The target is a transposase zinc-ribbon domain-containing protein from Flavobacteriales.

Target sequence: MIKSDFKSIEEVLKAYPNEQACIEHLEQIRWNGDIKSPFDSSSKVYRCKNNRYRCKNTGKYFNVKTNTIFDNTKLGLQKWFVALYIVDSKQHISSLQLSRDIGITQKSAWLMLQRIRKCFGIESNLSS

Starting nanobody (both chains numbered sequentially): QVQLVESGGGLVQAGGSLRLSCAASGSTKLILGMGWYRQAPGKQRELVAAIMNKSPPNYADSVKGRFTLSRDNAKNTVYLQMNSLKPEDTAVYYCNVYSLITYWGQGTQVTVSS

Predicted structure:
Amino acid sequence: MIKSDFKSIEEVLKAYPNEQACIEHLEQIRWNGDIKSPFDSSSKVYRCKNNRYRCKNTGKYFNVKTNTIFDNTKLGLQKWFVALYIVDSKQHISSLQLSRDIGITQKSAWLMLQRIRKCFGIESNLSS
Amino acid sequence: QVQLVESGGGLVQAGGSLRLSCAASGSTKLILGMGWYRQAPGKQRELVAAIMNKSPPNYADSVKGRFTLSRDNAKNTVYLQMNSLKPEDTAVYYCNVYSLITYWGQGTQVTVSS
Repeated sequence: MIKSDFKSIEEVLKAYPNEQACIEHLEQIRWNGDIKSPFDSSSKVYRCKNNRYRCKNTGKYFNVKTNTIFDNTKLGLQKWFVALYIVDSKQHISSLQLSRDIGITQKSAWLMLQRIRKCFGIESNLSS
Repeated sequence: QVQLVESGGGLVQAGGSLRLSCAASGSTKLILGMGWYRQAPGKQRELVAAIMNKSPPNYADSVKGRFTLSRDNAKNTVYLQMNSLKPEDTAVYYCNVYSLITYWGQGTQVTVSS
């Protein structure tokens, strides 16, 4: 079962038209309906407002972004999904170009690229 | 497009072990996570184990303590070490890869005889 990759930013935006759609995609792939605490996998989990959860045993709150490249980001997930598409499609994109493509500050784009490249090893694999 | 190559399935006696592997290849390098599902005859496909970037692996309760998921990011490969196998573990095991699109392998048969 093989799906074609997205061919454009527009296709990504159609598939993930809002933050809730992005959250649902991540929750599907991470938990598939069985939400586990990243702090204690045996703990009961309470569902809270705004797609937040609370780990009973540790008292800590989390969401689908916790312990991922999206952890503690102030940027919307849709911008992240578009950024992931762009980086996957273009091997060498500057923070300036990314900032223009997704409408964020160059500093934010730089931090985003640093997370993506570190997490996926892209620049280290291409540097030689 | 991503191609998934699963291996390691087969026939084993109860109490035995198998190691499944799944290598991802193709145009995409941005894999958010990898995992295994299984489907026994007449049952729905169920999550066995998955790992998303930086998070602890997530296991189905039925396999906790017996199965171990590991990932080799350099090879884009995920492994499932299956110990203390039981007849109820008999199923087709499907590798999947999580990106902006979910990709599935064709499956590998695991049969555990009593």

All structures and binding outcomes here come from computed predictions of the interface, not from measurements.

## Variant 1: L30A/P56A

The nanobody's L30, in CDR1, lay against a helical patch formed by target L84, V87, D88 and F120, while P56, in CDR2, grazed target P38. With L30A/P56A, computed binding went down sharply. The variant could not be placed reliably on the target. Alanine was probably too short to cover the mostly hydrophobic patch, though losing proline's rigidity may also have mattered.

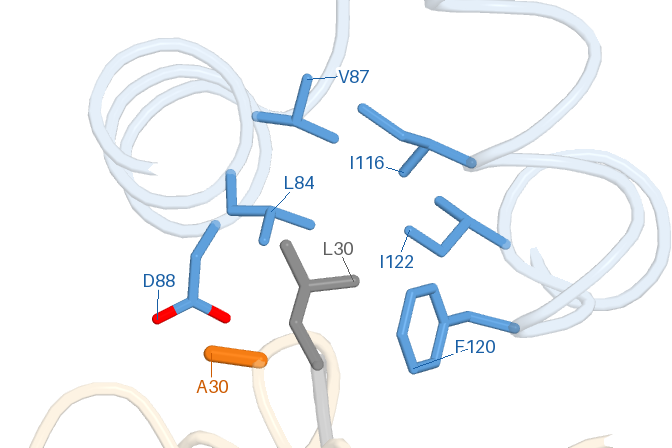
L30A is overlaid on the parent's pose near target L84, V87, D88 and F120, with the old side chain gray, the new one orange and target residues blue. In every panel, a dashed line is a polar contact in that particular model; the description keeps to bonds found in a majority of the models.

## Variant 2: Y98W/L100S

Y98W/L100S altered CDR3, where Y98 rested on target I29, and L100 sat among target F6, F81, L84 and Y85 with its backbone hydrogen-bonded to Y16. Predicted binding was reduced, and no dependable pose emerged. A small, polar serine would leave that aromatic pocket poorly filled, and tryptophan may have crowded I29.

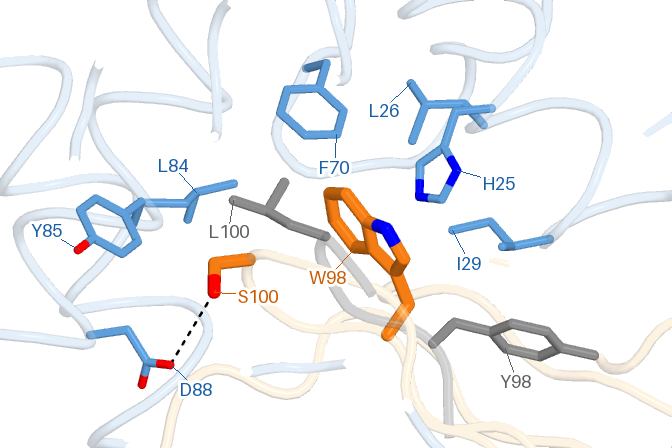
Y98W/L100S is shown with target H25, I29, L84 and Y85.

## Variant 3: L30G/I31Y

L30G/I31Y replaced the leucine on the target's L84/F120 patch and its CDR1 neighbour, which only brushed F120. The pair was predicted to be very harmful, leaving the binding position uncertain. Glycine removes the side chain and loosens the loop, and a second setback on shortening L30 suggested that its bulk mattered.

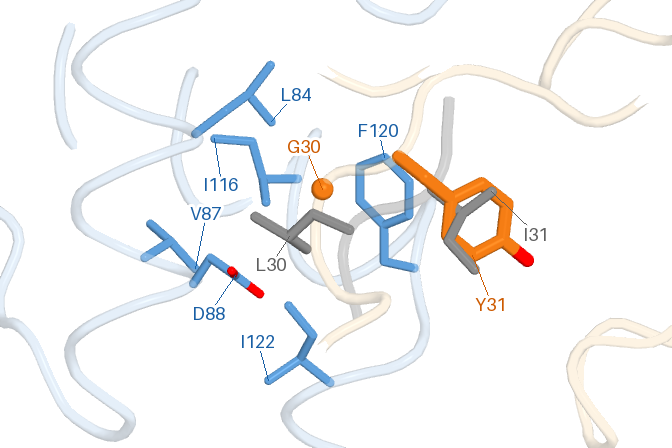
L30G/I31Y is overlaid on the parent's pose beside target L84, V87, D88 and F120.

## Variant 4: M52F/N53L

In CDR2, M52 touched target I29, R30 and T68, and N53 touched target C119. M52F/N53L greatly improved predicted binding and became the parent sequence. F52 kept methionine's partners and also reached target L26, L53 settled against T68 and F120, and the binder's K54 took over the contact with C119. A broad ring and a nonpolar side chain probably buried this surface better, though their separate shares are unknown.

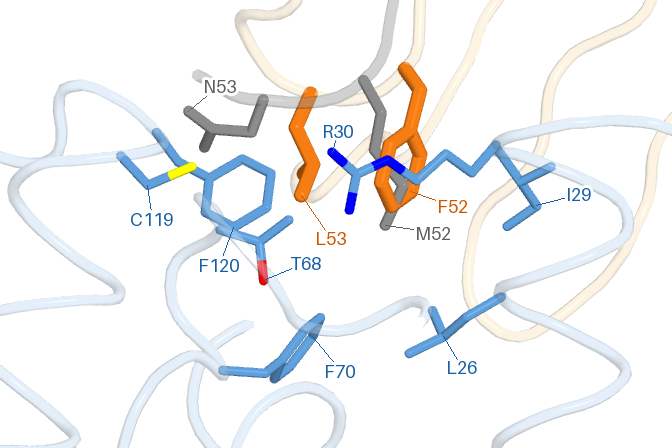
M52F/N53L is shown among target L26, I29, R30, T68, C119 and F120.

## Variant 5: L53T/L100W

L53T/L100W changed the leucine on target T68 and F120 and the one in the pocket of target F6, F81 and Y85. Computed binding fell steeply, and the complex had no trustworthy arrangement. Tryptophan may have been too large for the pocket, while the shorter, more polar threonine could have given up the new CDR2 packing.

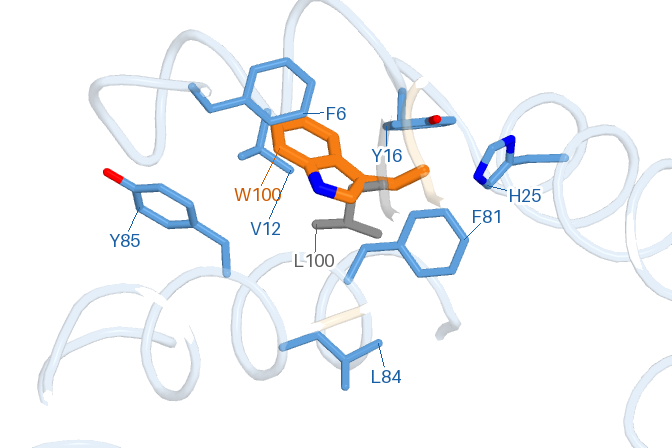
L100W is overlaid on the parent's pose among target F6, Y16, F81 and Y85.

## Variant 6: G33T/I101L

G33, in CDR1, made only glancing contact with target I29, and I101, in CDR3, lay along the target's loop residues K3, D5 and F6. G33T/I101L left predicted binding essentially unchanged and was not kept. T33 hydrogen-bonded to the backbone of I29, but L101 touched only F6, and framework Y37 lost target N32. Gains and losses may have cancelled.

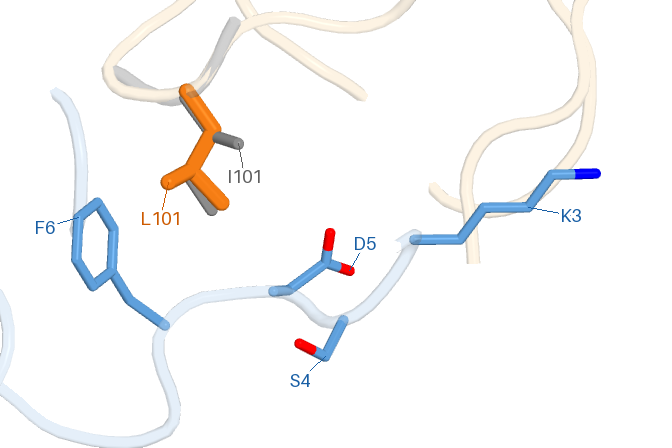
I101L is shown beside target K3, S4, D5 and F6.

## Variant 7: S27T/F52Q

S27T/F52Q replaced a CDR1 serine hydrogen-bonded to target D5 and the ring lying on target L26, I29, R30 and T68. It was expected to hurt binding badly. T27 had no stable partner. Q52 gained a hydrogen bond to the backbone of R30 but lost L26 and T68, and the binder's L53 slipped off F120. One new polar bond apparently could not repay these losses.

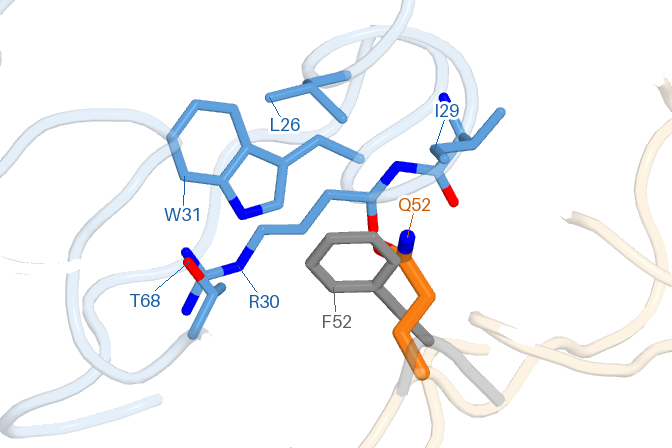
F52Q is shown with target L26, I29, R30 and T68.

## Variant 8: S55L/I101L

S55, in CDR2, had no lasting contact with the target, while I101 lay on target K3, D5 and F6. Computed binding went up with S55L/I101L, which became the parent sequence. L55 reached target R30 and N67, L101 lay on D5 and F6, and L53 added target C119. Since I101L had also been in the neutral variant 6, extra surface buried by L55 is the likelier explanation, though it was never tested alone.

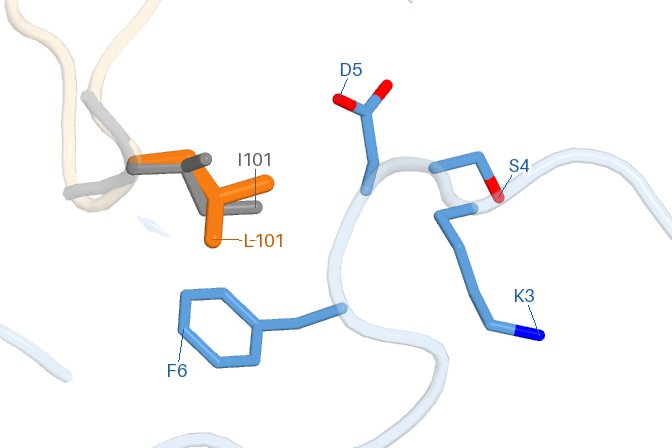
I101L is shown against target K3, S4, D5 and F6.

## Variant 9: G33T/Y98A

G33T/Y98A changed the glycine skimming target I29 and the tyrosine that now lay on target Q28 and I29 and hydrogen-bonded to Q28. The pair was expected to enhance affinity and was carried forward into the parent sequence. T33 both packed against I29 and bonded to its backbone, A98 kept only I29, and L100 gained target V12, although L55 left R30. Removing the ring may have let the binder sit closer to this helix. A residue with several contacts is not necessarily a helpful one.

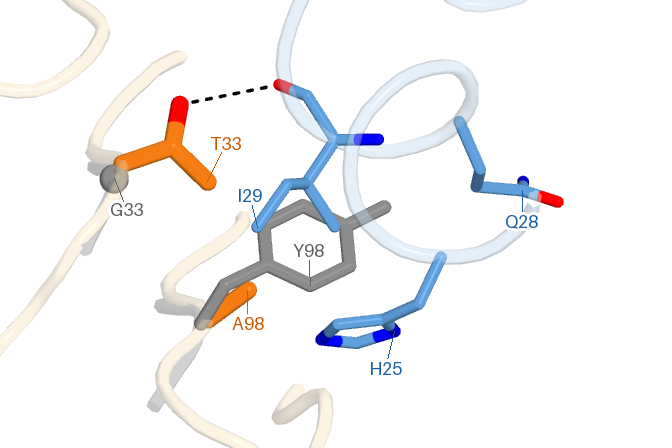
G33T/Y98A is shown beside target H25, Q28 and I29.

## Variant 10: L30F/F52Y

L30 now touched target V87, D88 and F120, with a backbone hydrogen bond to D88, and F52 still covered target L26, I29, R30 and T68. L30F/F52Y was predicted to be harmful. F30 spread onto L84, I116 and I122 but lost its backbone bond, Y52 lost L26, and L100 lost V12. Tyrosine's hydroxyl may suit the nonpolar surface near L26 poorly, and broader contact at position 30 did not make up the difference.

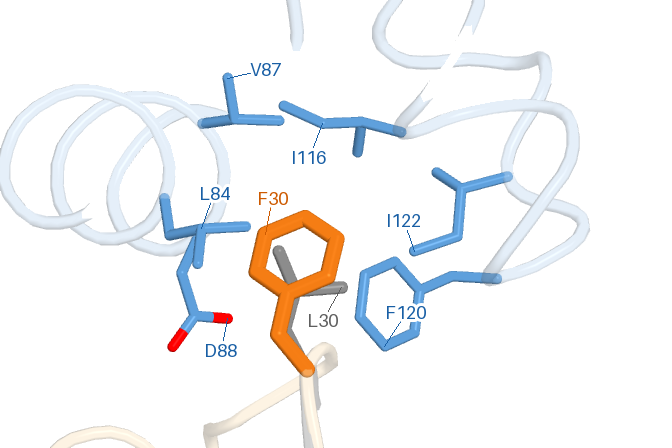
L30F is shown among target L84, V87, D88, I116, F120 and I122.

## Variant 11: A98Y/L101V

A98Y/L101V restored tyrosine in place of the alanine on target I29 and shortened the leucine on target D5 and F6. Predicted binding was reduced. Y98 touched only I29, V101 touched only F6, and L100 again lost V12. This fits a preference for a small residue at 98, although valine's shorter reach could also be responsible.

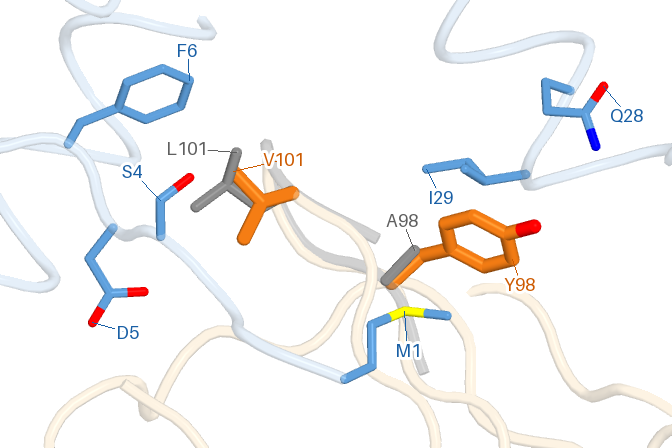
A98Y/L101V is shown with target D5, F6, Q28 and I29.

## Variant 12: L30I/F52W

L30I/F52W altered the leucine on target V87, D88 and F120 and the phenylalanine over target L26, I29, R30 and T68. Computed binding went down. I30 traded V87 for L84, and W52 kept phenylalanine's partners, but T33 lost its hydrogen bond to I29. The larger ring may have disturbed the fit there, though the contacts explain little.

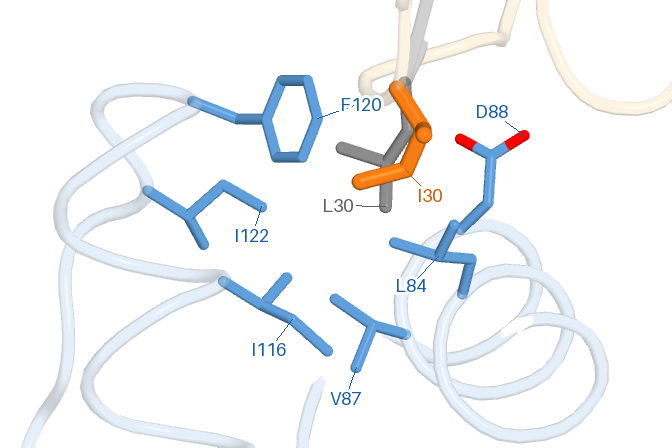
L30I is shown against target L84, V87, D88 and F120.

## Variant 13: L30V/L32Y

L30V/L32Y changed two CDR1 leucines, the first on target V87, D88 and F120 and the second on target I29. The variant was expected to reduce affinity. V30, like isoleucine, exchanged V87 for L84, while Y32 extended to target L26, L84 and F120. Branching next to the backbone may fit position 30 less well, or the tyrosine may have been cramped. The added contacts alone would not have predicted this result.

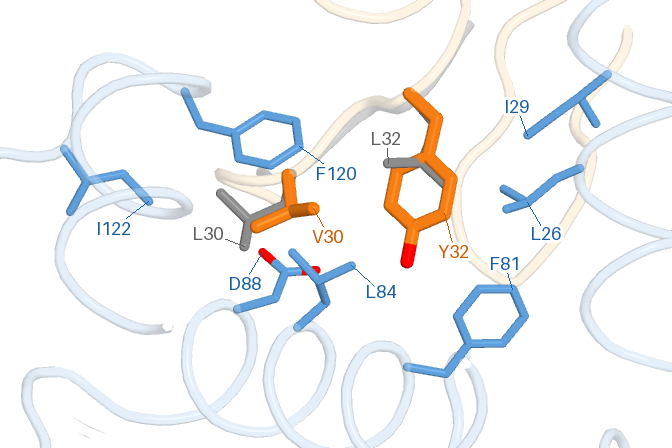
L30V/L32Y is shown with target L26, I29, L84, D88 and F120.

## Variant 14: L100I/Y103R

In CDR3, L100 filled the pocket of target F6, V12, F81 and Y85, and Y103 hydrogen-bonded to target D5. L100I/Y103R was expected to hurt binding. I100 kept the same partners and R103 formed a salt bridge with D5, but L30 lost its backbone bond to D88 and F52 lost L26. A subtle shift of the whole binder may have outweighed the new charge pair.

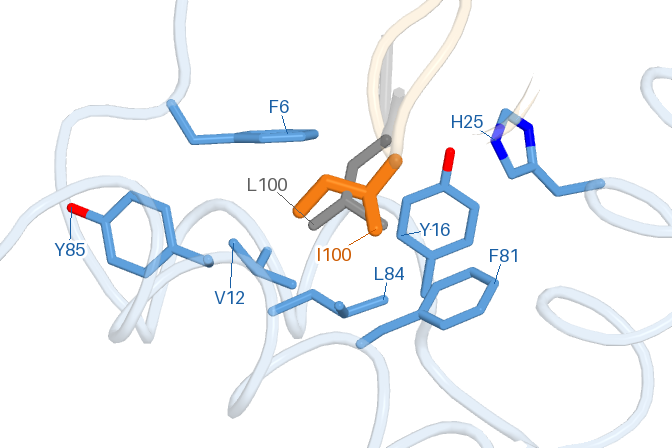
L100I is shown among target F6, V12, Y16, F81 and Y85.

## Variant 15: F52Y/S99L

F52Y/S99L changed the ring on target L26, I29, R30 and T68 and a CDR3 serine whose backbone bonded to target H25. Computed binding dropped markedly. L99 kept that bond and reached target L84 and D88, but Y52 lost L26, T33 lost its bond to I29, and L53 and K54 left C119. The drop exceeded that of variant 10, which also carried F52Y, so leucine may have wedged the surfaces apart.

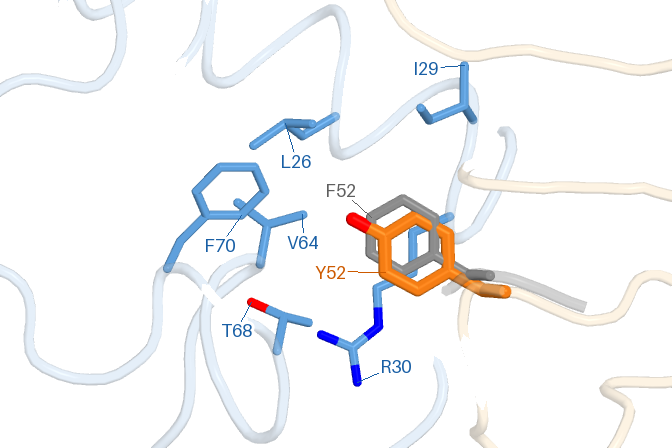
F52Y is shown with target L26, I29, R30 and T68.

## Variant 16: L32V/L101R

L32 rested on target I29, and L101 on target D5 and F6. L32V/L101R was predicted to be harmless but no help, so the parent sequence stayed. V32 still touched I29. R101 lay along target K3 and F6 and hydrogen-bonded to the backbone of S4, while Y103 lost its bond to D5. Arginine's long nonpolar stem could plausibly stand in for leucine along this loop.

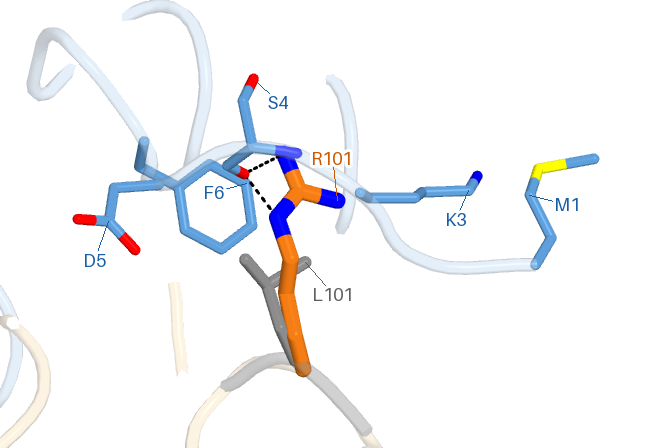
L101R is shown beside target K3, S4, D5 and F6.

## Variant 17: S99N/Y103D

S99N/Y103D replaced the serine whose backbone held target H25 and the tyrosine bonded to target D5. Predicted binding was severely reduced, with no convincing pose. Aspartate would bring a negative charge near D5, and asparagine, like leucine, may need more room than position 99 offers.

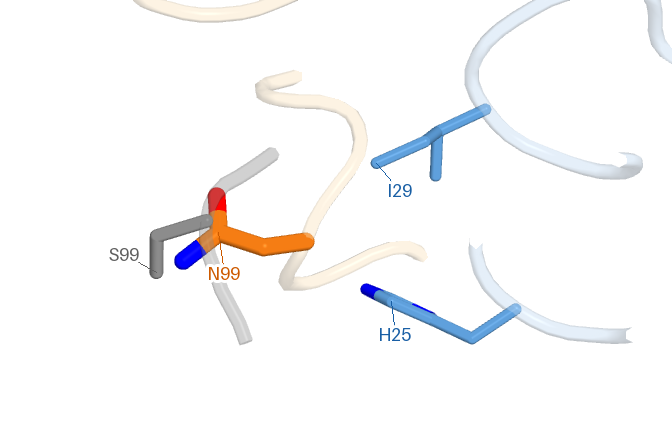
S99N is overlaid on the parent's pose near target H25 and I29.

## Variant 18: F52Y/Y103D

F52Y/Y103D combined substitutions at the ring covering target L26, I29, R30 and T68 and at the tyrosine bonded to target D5. It was expected to reduce affinity. Y52 once more lost L26, and D103 gave up D5 and merely grazed target I2, consistent with repulsion between the aspartates. A pose survived here, hinting that S99N had contributed to the larger loss in variant 17.

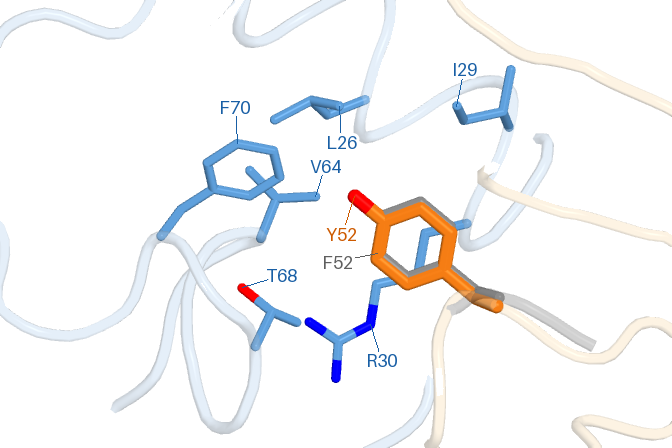
F52Y is shown beside target L26, I29, R30 and T68.

## What the predictions favor

The best design was variant 9, carrying G33T/M52F/N53L/S55L/Y98A/I101L. Its predicted binding was far better than the starting nanobody's, and its interface was modelled with confidence.

Final sequence: QVQLVESGGGLVQAGGSLRLSCAASGSTKLILTMGWYRQAPGKQRELVAAIFLKLPPNYADSVKGRFTLSRDNAKNTVYLQMNSLKPEDTAVYYCNVASLLTYWGQGTQVTVSS

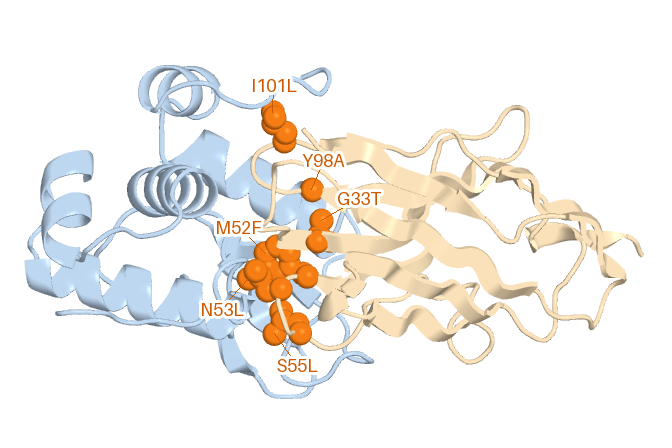
The final complex is shown with the target pale blue, the binder pale orange and the side chains that differ from the start as orange spheres.

Because substitutions came in pairs, each preference is an inference. The predictions favor closely fitting hydrophobic side chains at three binder positions: leucine at 30 against target V87 and F120, phenylalanine at 52 over target L26 and I29, and leucine at 100 among target F6, V12, F81 and Y85. Leucines at 53 and 55 appear to extend this surface toward target T68, F120 and N67.

Near the target helix bearing H25 and I29, the predictions favor small residues: threonine at 33, alanine at 98 and serine at 99. Around target D5, they favor keeping the hydrogen-bonding S27 and Y103, while position 101 appears to accept leucine, isoleucine or arginine.

They argue against shrinking or reshaping L30 and L100, adding polarity or bulk at 52, enlarging 98 or 99, and placing an acidic side chain near target D5. Extra contacts were often predicted to be a poor trade when they came at the cost of existing packing or hydrogen bonds to the backbone.